# Nanobody design against a Solanoideae Rx N-terminal domain-containing protein

Target, an Rx N-terminal domain-containing protein from Solanoideae: MAYGAITCLMRTIHQSMELTGCDLQPFYEKLECLRAILEKPWKATDDVEALTSLEAEITELAYSAEDMIDLVSSKVFIAQNVEERSRSMWELLFVLEQALECIDSTMKQWMATSYRMKDLKVQTYLLPVYLNML

Starting nanobody, numbered sequentially along the chain: QVQLQESGGGLVQPGGSLRLSCAASGLTDGQYLISWYRQAPGKERELVATTALRYPMEQYADSVKGRFTISRDNAKNTVSLQMNSLKPEDTAVYYCNLFSRRGDDEDEYWGQGTQVTVSS

A model of the two together, with the target as the first chain:
């Protein structure tokens, strides 16, 4: 279930913050919002096969992200000097951005499939923290 | 097309302060790592301080921790280095450095450098 996979990813991000000292709270909070979307019950008219397939994709993306975060967090931890640590921390941010972008894109498809009858507008749950920077 | 412009160098007495600025232009959508390096005569260039442009991840060389502070002004695409309690061993040319990453592409840019001299 995608809800549980996102919960595990959120826990991994929290552990990575403690290990590395990187401020990853914006990624944690974004996933919290996305996870809340998955709590909504399916409607009787929903395409169950399509929604199940999209949830499986989100689940795989979340587990893959955890593996990459663990790997790069290890690089931060073992860094021998400030230059190595800084580059590894920057890599960690890049991996997280890419992972959340993929999860967000798949979540948008999930929402569109779940709400194709246009009964409700779904608010954007994207926090634009990493999109505000230039 | 990315260009970096440093300013703020000069001559100060020991214990004094200076503030360096690096203005970046030509930035596109992407991830940026911005750093200050310094090079003293006869020595290799060394990292002084670094941060990501979009996320606070400030890191400092041990020799400057507690005395130097890197900060960002994302509205102006400017990174600054506040240097307090300056010592003669801080004398060097200070360079602004930027790494950019967009997808698989990685590029590095350097400023021209600004001289900092700490002397009695």
């Amino acid at each position: 279930m995608a809800y549980g996979a996102i919960t595990c990813l959120m826990r991994t991000i929290h552990q990575s913050m403690e290990l590395t000292g990187c401020d990853l709270q914006p990624f944690y909070e974004k996933l919290e919002c996305l996870r809340a979307i998955l709590e909504k019950p399916w409607k009787a008219t929903d395409d169950v096969e399509a929604l199940t397939s999209l949830e499986a994709e989100i689940t795989e993306l979340a587990y893959s992200a955890e593996d990459m975060i663990d790997l790069v967090s290890s690089k931060v931890f073992i860094a021998q000097n400030v230059e190595e640590r800084s580059r590894s921390m920057w890599e960690l941010l890049f991996v997280l951005e890419q992972a959340l972008e993929c999860i967000d894109s798949t979540m948008k498809q999930w929402m569109a499939t779940s709400y194709r009858m246009k009964d409700l507008k779904v608010q954007t749950y994207l926090l634009p923290v990493y999109l505000n920077m230039l | 097309q990315v260009q970096l412009q440093e300013s703020g160098g000069g001559l100060v007495q020991p214990g004094g302060s200076l503030r360096l600025s690096c203005a970046a232009s030509g930035l596109t959508d992407g991830q940026y790592l911005i750093s200050w390096y310094r090079q003293a005569p006869g020595k290799e260039r060394e990292l002084v301080a670094t941060t990501a442009l979009r996320y606070p991840m400030e890191q400092y060389a041990d020799s400057v921790k507690g005395r130097f502070t890197i900060s960002r002004d994302n509205a102006k695409n400017t990174v600054s280095l506040q240097m307090n309690s300056l010592k003669p061993e801080d004398t060097a040319v200070y360079y602004c450095n930027l790494f950019s990453r967009r997808g698989d592409d990685e590029d590095e840019y350097w400023g021209q450098g600004t001289q900092v001299t700490v002397s009695s």

All structures and binding outcomes described here were computed by a model rather than measured.

## Candidate 1

With glutamate in place of Ala52 in the binder's CDR2, predicted affinity rose. Alanine had only grazed target Trp90 and Leu93, whereas the longer glutamate packed against Leu93, so its reach may have mattered more than its charge. Binder Gln31 also gained a hydrogen bond to the backbone of target Phe94, while binder Tyr55 stopped packing on target Glu97. This became the running best.

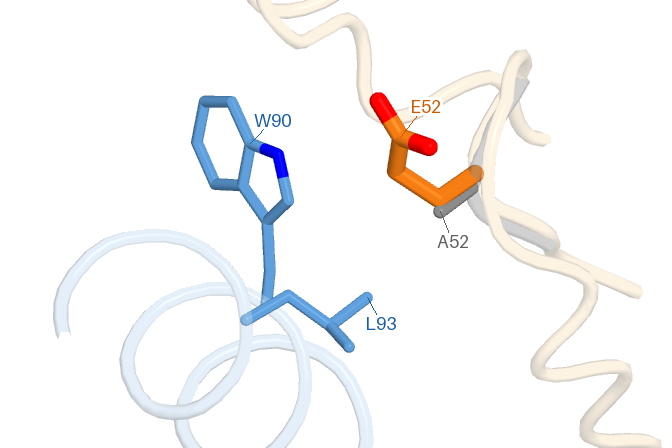
Glutamate in place of Ala52 near target Trp90 and Leu93, with the old side chain gray, the new one orange and target residues blue. The close-ups each come from a single predicted structure, whose polar contacts are dashed; only those that persist from model to model count as bonds in the text.

## Candidate 2

Glycine in place of Ser100, in CDR3, left predicted affinity about the same. Both residues lay at the fringe of target Trp90, suggesting that the serine hydroxyl contributed little. The mutation was not kept.

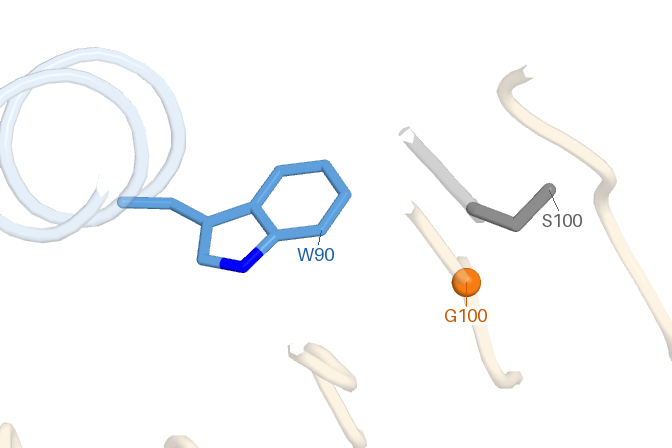
Glycine in place of Ser100, with target Trp90.

## Candidate 3

Lysine in place of Arg54 (CDR2) and leucine in place of Phe99 (CDR3) together outperformed the running best in silico. Lysine preserved the salt bridge to target Glu97. Leucine packed on target Arg87 as well as Trp90, where phenylalanine had lain against Trp90 alone. Binder Tyr55 gained a hydrogen bond to target Glu97 and contact with Pro26, while binder Gln31 and Met57 lost their packing on target Phe94 and Trp90, respectively. Neither mutation could be credited alone, and both were carried forward.

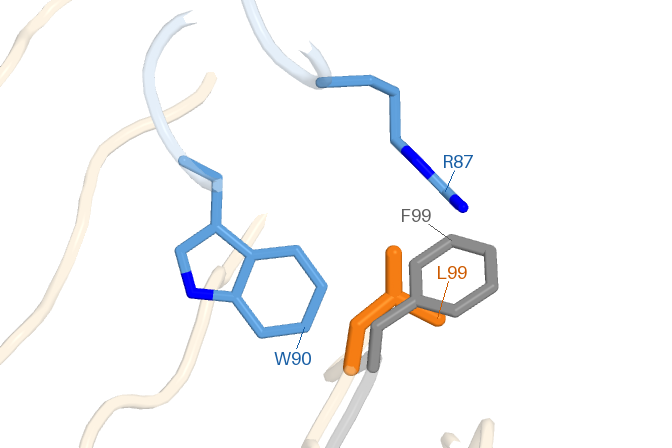
Leucine in place of Phe99, with target Arg87 and Trp90.

## Candidate 4

Predicted affinity fell with methionine in place of Arg101 in CDR3. Methionine packed on target Trp90 and Phe94 just as arginine had. Elsewhere, binder Tyr55 traded target Pro26 for packing on Glu97, and binder Met57 regained target Trp90. These contacts did not explain the drop, but the missing positive charge may have mattered, since cations interact favorably with aromatic rings. Arg101 stayed.

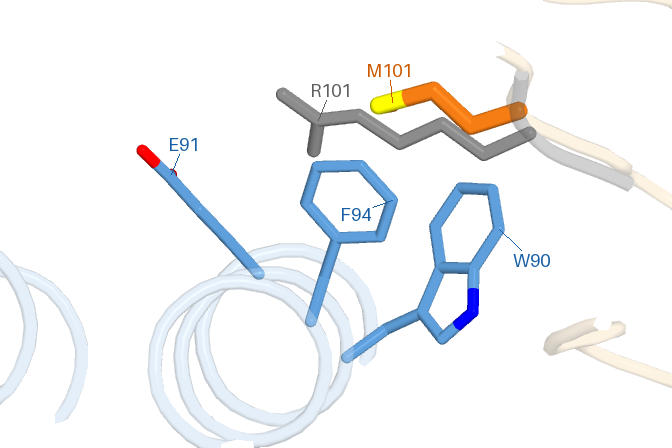
Methionine in place of Arg101, with target Trp90, Glu91 and Phe94.

## Candidate 5

This candidate carried isoleucine in place of Tyr32 (CDR1), tyrosine in place of Leu99 and tryptophan in place of Arg101. It ranked far lower and was dropped. The model could not place it on the target with confidence, so its contacts were unknown. Larger rings at binder positions 99 and 101, both previously resting on target Trp90, may have crowded that spot, and the charge at 101 was gone too.

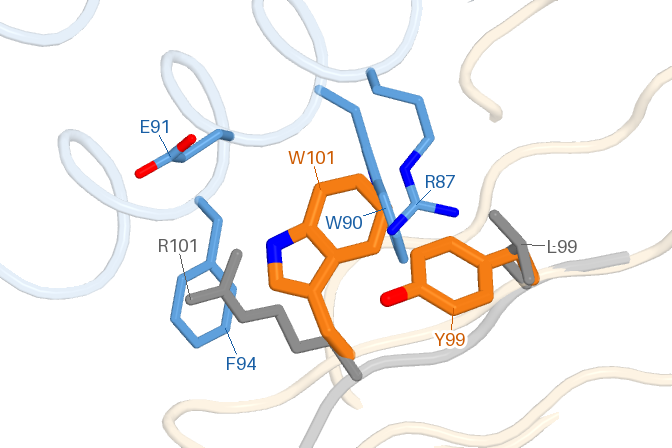
Tryptophan in place of Arg101 and tyrosine in place of Leu99, laid onto the earlier design's pose, with target Arg87, Trp90, Glu91 and Phe94.

## Candidate 6

Methionine in place of Leu33 (CDR1), glutamate in place of Leu99 and isoleucine in place of Arg101 gave a much lower predicted affinity. Met33 added contact with target Ser86, and Glu99 formed a salt bridge with target Arg87. However, the shorter, uncharged Ile101 no longer reached target Phe94, and the binder's framework Tyr37 lost its hydrogen bond to target Glu83. Those losses, or the cost of burying a carboxylate against target Trp90, may have outweighed the new salt bridge. None of the mutations was kept.

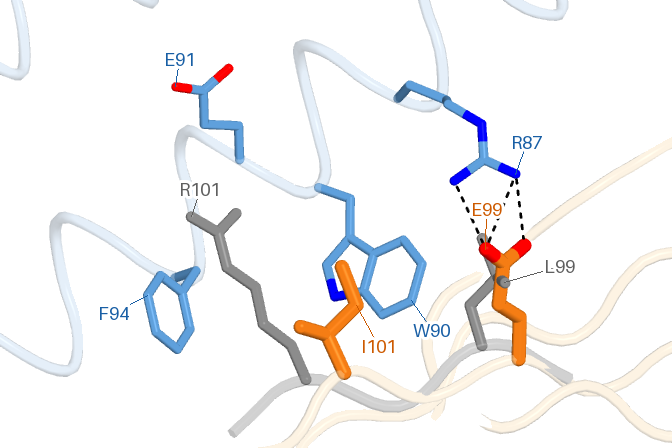
Isoleucine in place of Arg101 and glutamate in place of Leu99, with target Arg87, Trp90, Glu91 and Phe94.

## Candidate 7

With leucine in place of Gln31 (CDR1), histidine in place of Ser100 and lysine in place of Arg101, the binder ranked higher. Glutamine had hydrogen-bonded to target Glu97 and the Leu93 backbone, packing on both residues. Leucine gave up those bonds but lay across target Trp90, Leu93, Phe94 and Glu97, a largely hydrophobic patch that plausibly suited it better. Lys101 kept the positive charge and the packing on target Trp90 and Phe94, while His100 stayed peripheral.

Binder Glu52 and Met57 also settled against target Trp90, and binder Tyr37 against target Glu83, though binder Tyr55 left target Pro26. The gain could not be assigned to any one mutation, and all three entered the running best.

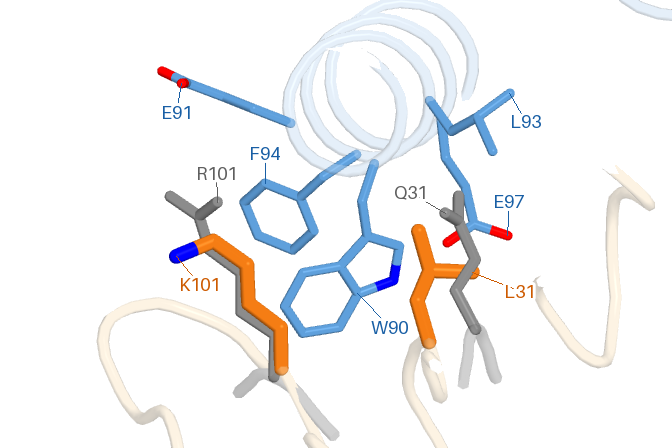
Leucine in place of Gln31 and lysine in place of Arg101, with target Trp90, Glu91, Leu93, Phe94 and Glu97.

## Candidate 8

Tyrosine in place of Thr50, in CDR2, underperformed by a wide margin in silico. The ring packed on target Ser86, which threonine had only brushed, and binder Tyr55 regained target Pro26. But binder Gln59 lost its hydrogen bond to target Arg85, and binder Met57 and Glu52 came off target Ser86 and Trp90, respectively. The bulky ring probably displaced its neighbors. Thr50 was retained.

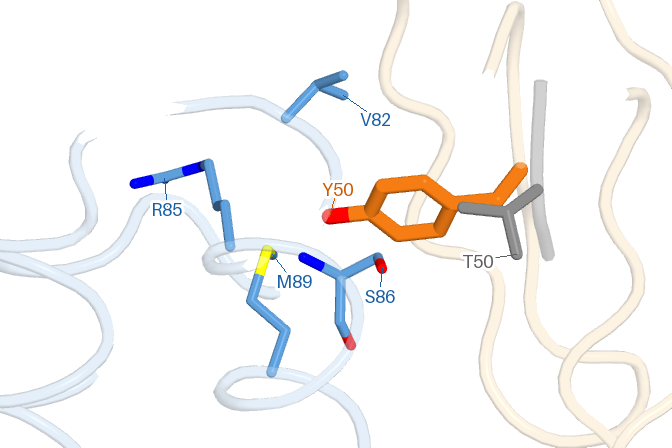
Tyrosine in place of Thr50, with target Val82, Arg85, Ser86 and Met89.

## Candidate 9

Predicted affinity hardly moved with arginine in place of Gly103 in CDR3. Despite its length, arginine only skimmed target Phe94, as glycine had. The running best stood.

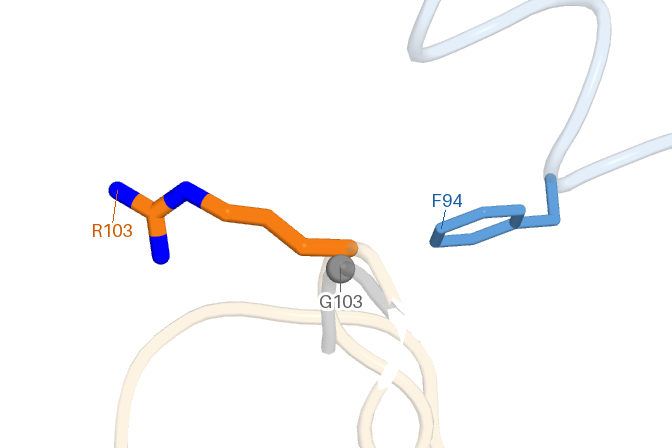
Arginine in place of Gly103, with target Phe94.

## Candidate 10

Leucine in place of Met57 (CDR2) and arginine in place of Asp105 (CDR3) ranked level with the running best and were not adopted. Leucine held on to target Met89, Trp90 and Leu93 but not Ser86. Binder Pro56 picked up target Asp23, while binder Glu52 lost target Leu93. Position 105 had no lasting contact with either charge.

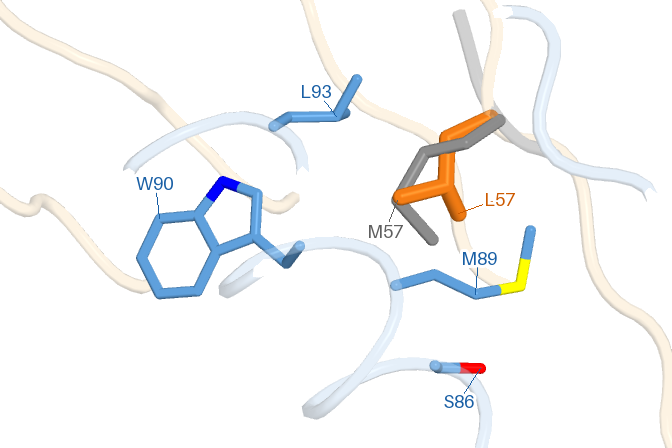
Leucine in place of Met57, with target Ser86, Met89, Trp90 and Leu93.

## Candidate 11

Tyrosine in place of Leu31, arginine in place of Tyr32 and lysine in place of Tyr55 (CDR2) lowered predicted affinity sharply. Tyr31 lost the contact leucine had made with target Leu93, and Arg32 remained marginal. Lys55 still packed on target Phe27 and Leu93, and formed a salt bridge with Glu97 where tyrosine had packed and hydrogen-bonded. Poorer coverage of the hydrophobic surface at either 31 or 55 could have been responsible. The candidate was discarded.

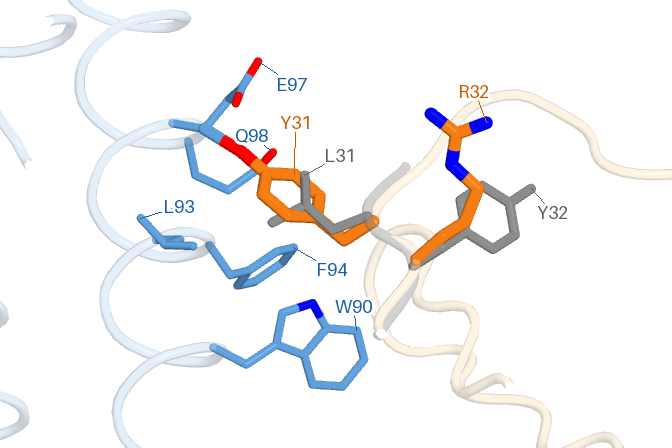
Tyrosine in place of Leu31 and arginine in place of Tyr32, with target Trp90, Leu93, Phe94, Glu97 and Gln98.

## Candidate 12

Asparagine in place of Tyr32 made no appreciable difference to predicted affinity. Both side chains made only glancing contact with target Trp90, so the ring seemed dispensable. Binder Glu52 gained a hydrogen bond to that tryptophan without evident benefit, and Tyr32 stayed.

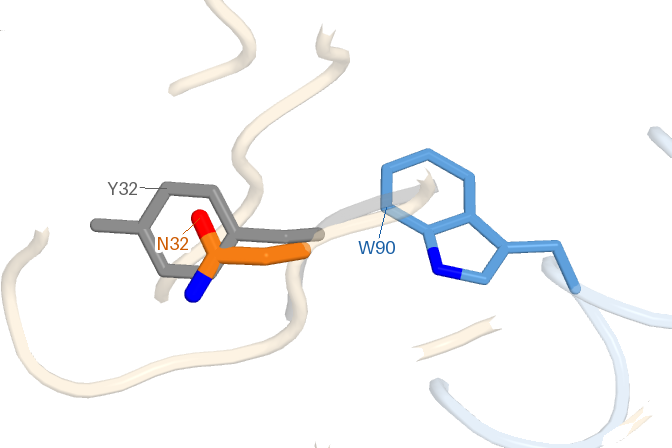
Asparagine in place of Tyr32, with target Trp90.

## Candidate 13

With leucine in place of Met57 and aspartate in place of Arg102 (CDR3), predicted affinity held steady. Leu57 again gave up target Ser86 as binder Pro56 gained target Asp23. Position 102 made no stable contact, which probably explained its tolerance of a charge reversal. Neither mutation was kept.

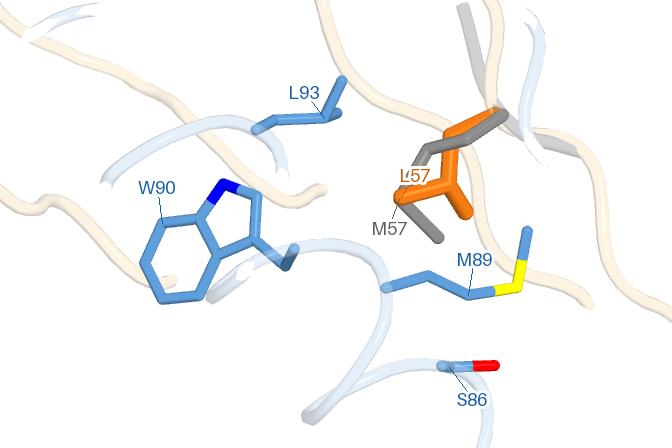
Leucine in place of Met57, with target Ser86, Met89, Trp90 and Leu93.

## Candidate 14

Combining asparagine in place of Tyr32 with aspartate in place of Arg102 left the ranking essentially unchanged. Neither position engaged the target closely. The hydrogen bond from binder Glu52 to target Trp90 reappeared, while binder Leu31 slipped off target Glu97. The running best remained as it was.

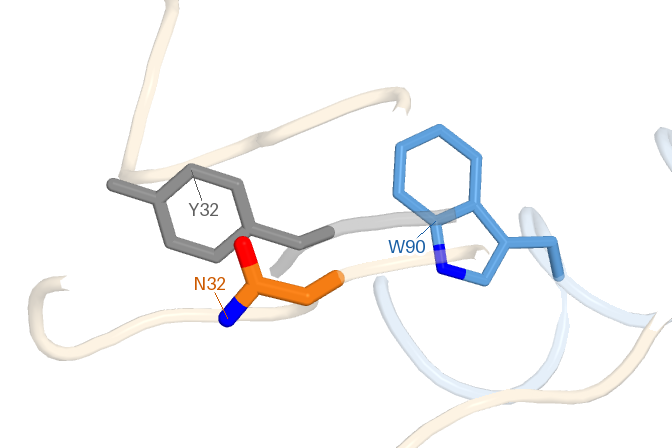
Asparagine in place of Tyr32, with target Trp90.

## Candidate 15

Predicted affinity was far lower with tryptophan in place of Leu31, isoleucine in place of Met57 and threonine in place of Gly103. Trp31 touched the same target residues as leucine, and Thr103 only grazed target Phe94 and Gln98. Ile57 lost target Ser86 and Trp90, and binder Glu52 lost target Leu93, although binder Gln59 gained target Ser86. Since Leu57 had kept the Trp90 contact and been tolerated, isoleucine's branching near the backbone was a plausible cause, as was the bulk at 31. The mutations were set aside.

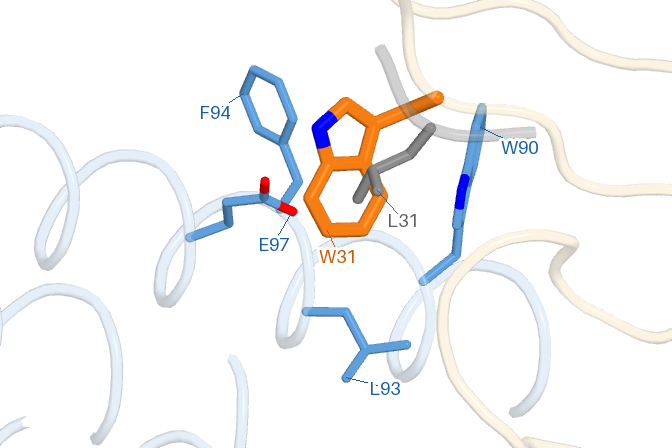
Tryptophan in place of Leu31, with target Trp90, Leu93, Phe94 and Glu97.

## Candidate 16

Aspartate in place of Arg102, arginine in place of Gly103 and tyrosine in place of Asp104, all in CDR3, performed on a par with the running best in silico. Asp102 brushed target Phe94, Arg103 brushed target Phe94, Gln98 and Glu101, and Tyr104 found no steady partner. This stretch of the loop apparently lay too far out to contribute, and it was left unaltered.

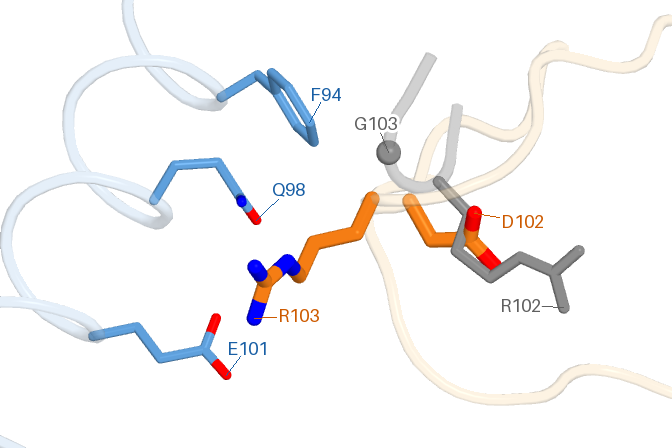
Arginine in place of Gly103 and aspartate in place of Arg102, with target Phe94, Gln98 and Glu101.

## Candidate 17

On its own, leucine in place of Met57 gave about the same predicted affinity. It kept the hydrophobic contacts with target Met89, Trp90 and Leu93, which suggested that these mattered more than the lost Ser86 contact. Binder Pro56 gained target Asp23, and binder Glu52 lost target Leu93. Methionine was retained.

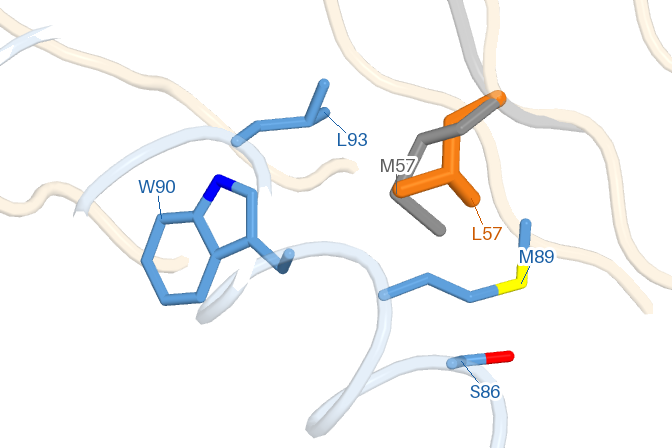
Leucine in place of Met57, with target Ser86, Met89, Trp90 and Leu93.

## Candidate 18

Isoleucine in place of Leu33 and phenylalanine in place of Tyr55 ranked far below the running best. Ile33 still packed on target Trp90. Phe55 kept target Phe27 and Leu93 but, lacking the hydroxyl, lost both the hydrogen bond and the packing with Glu97. Binder Leu31 also came off target Trp90, and binder Tyr37 off target Glu83. New contacts from binder Thr50 to target Trp90, including a hydrogen bond, and from binder Met57 to target Cys22 did not compensate. Either mutation might have shifted the fit, and neither was kept.

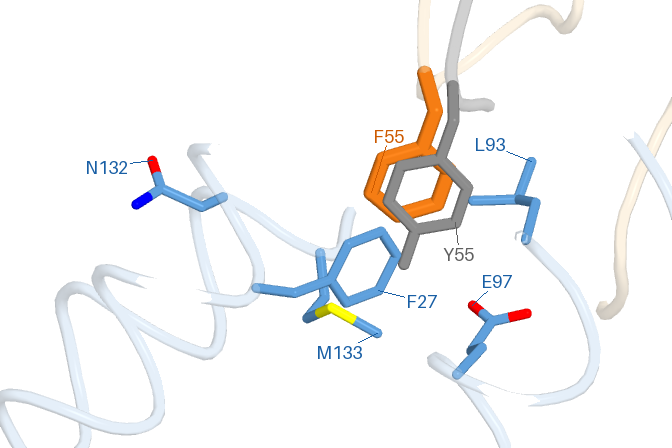
Phenylalanine in place of Tyr55, with target Phe27, Leu93, Glu97, Asn132 and Met133.

## Final design

Candidate 7 was the overall best, with a confidently modelled interface and a far higher predicted affinity than the start. It differed from the starting nanobody by Leu31, Glu52, Lys54, Leu99, His100 and Lys101.

Final sequence: QVQLQESGGGLVQPGGSLRLSCAASGLTDGLYLISWYRQAPGKERELVATTELKYPMEQYADSVKGRFTISRDNAKNTVSLQMNSLKPEDTAVYYCNLLHKRGDDEDEYWGQGTQVTVSS

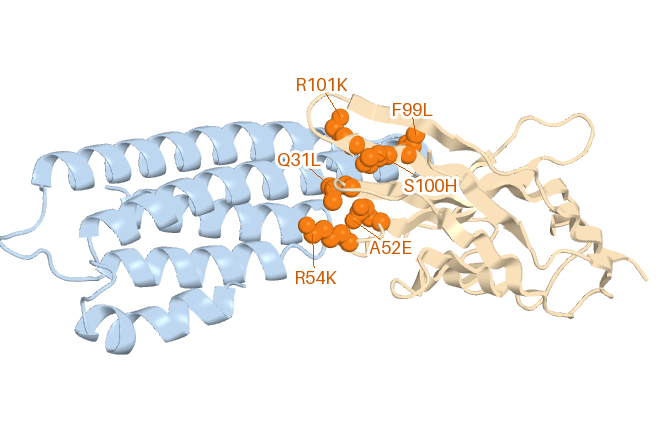
The final complex, with the target pale blue, the binder pale orange and the side chains that differ from the start as orange spheres.

## What the predictions favored

The interface centered on a helical, hydrophobic patch of the target: Trp90 with Met89, Leu93 and Phe94. The predictions favored covering it with medium-sized aliphatic side chains, namely leucine at binder positions 31, 33 and 99 and methionine or leucine at 57. Glutamate outperformed alanine at 52, and a long, positively charged residue was preferred at 101, against target Trp90 and Phe94.

Polar contacts ringed this patch. Binder Lys54 and Tyr55 engaged target Glu97, with the tyrosine also covering target Phe27 and Leu93. Binder Glu106 paired with target Arg87, Gln59 with target Arg85, and Tyr37 with target Glu83, beside Leu47 on target Val82 and Glu83. These last four binder residues were never varied, so their importance was untested.

The clearest changes to avoid were tyrosine at 50 and methionine at 101, each unfavorable alone. Other uncharged residues at 101, large aromatics at 31, tyrosine or glutamate at 99, isoleucine at 57, and replacements of Leu33 or Tyr55 appeared only in poorly ranked combinations, so the evidence against each was weaker. Binder positions 32, 100 and 102 to 105 accepted changes with little predicted effect and offered no gain of their own.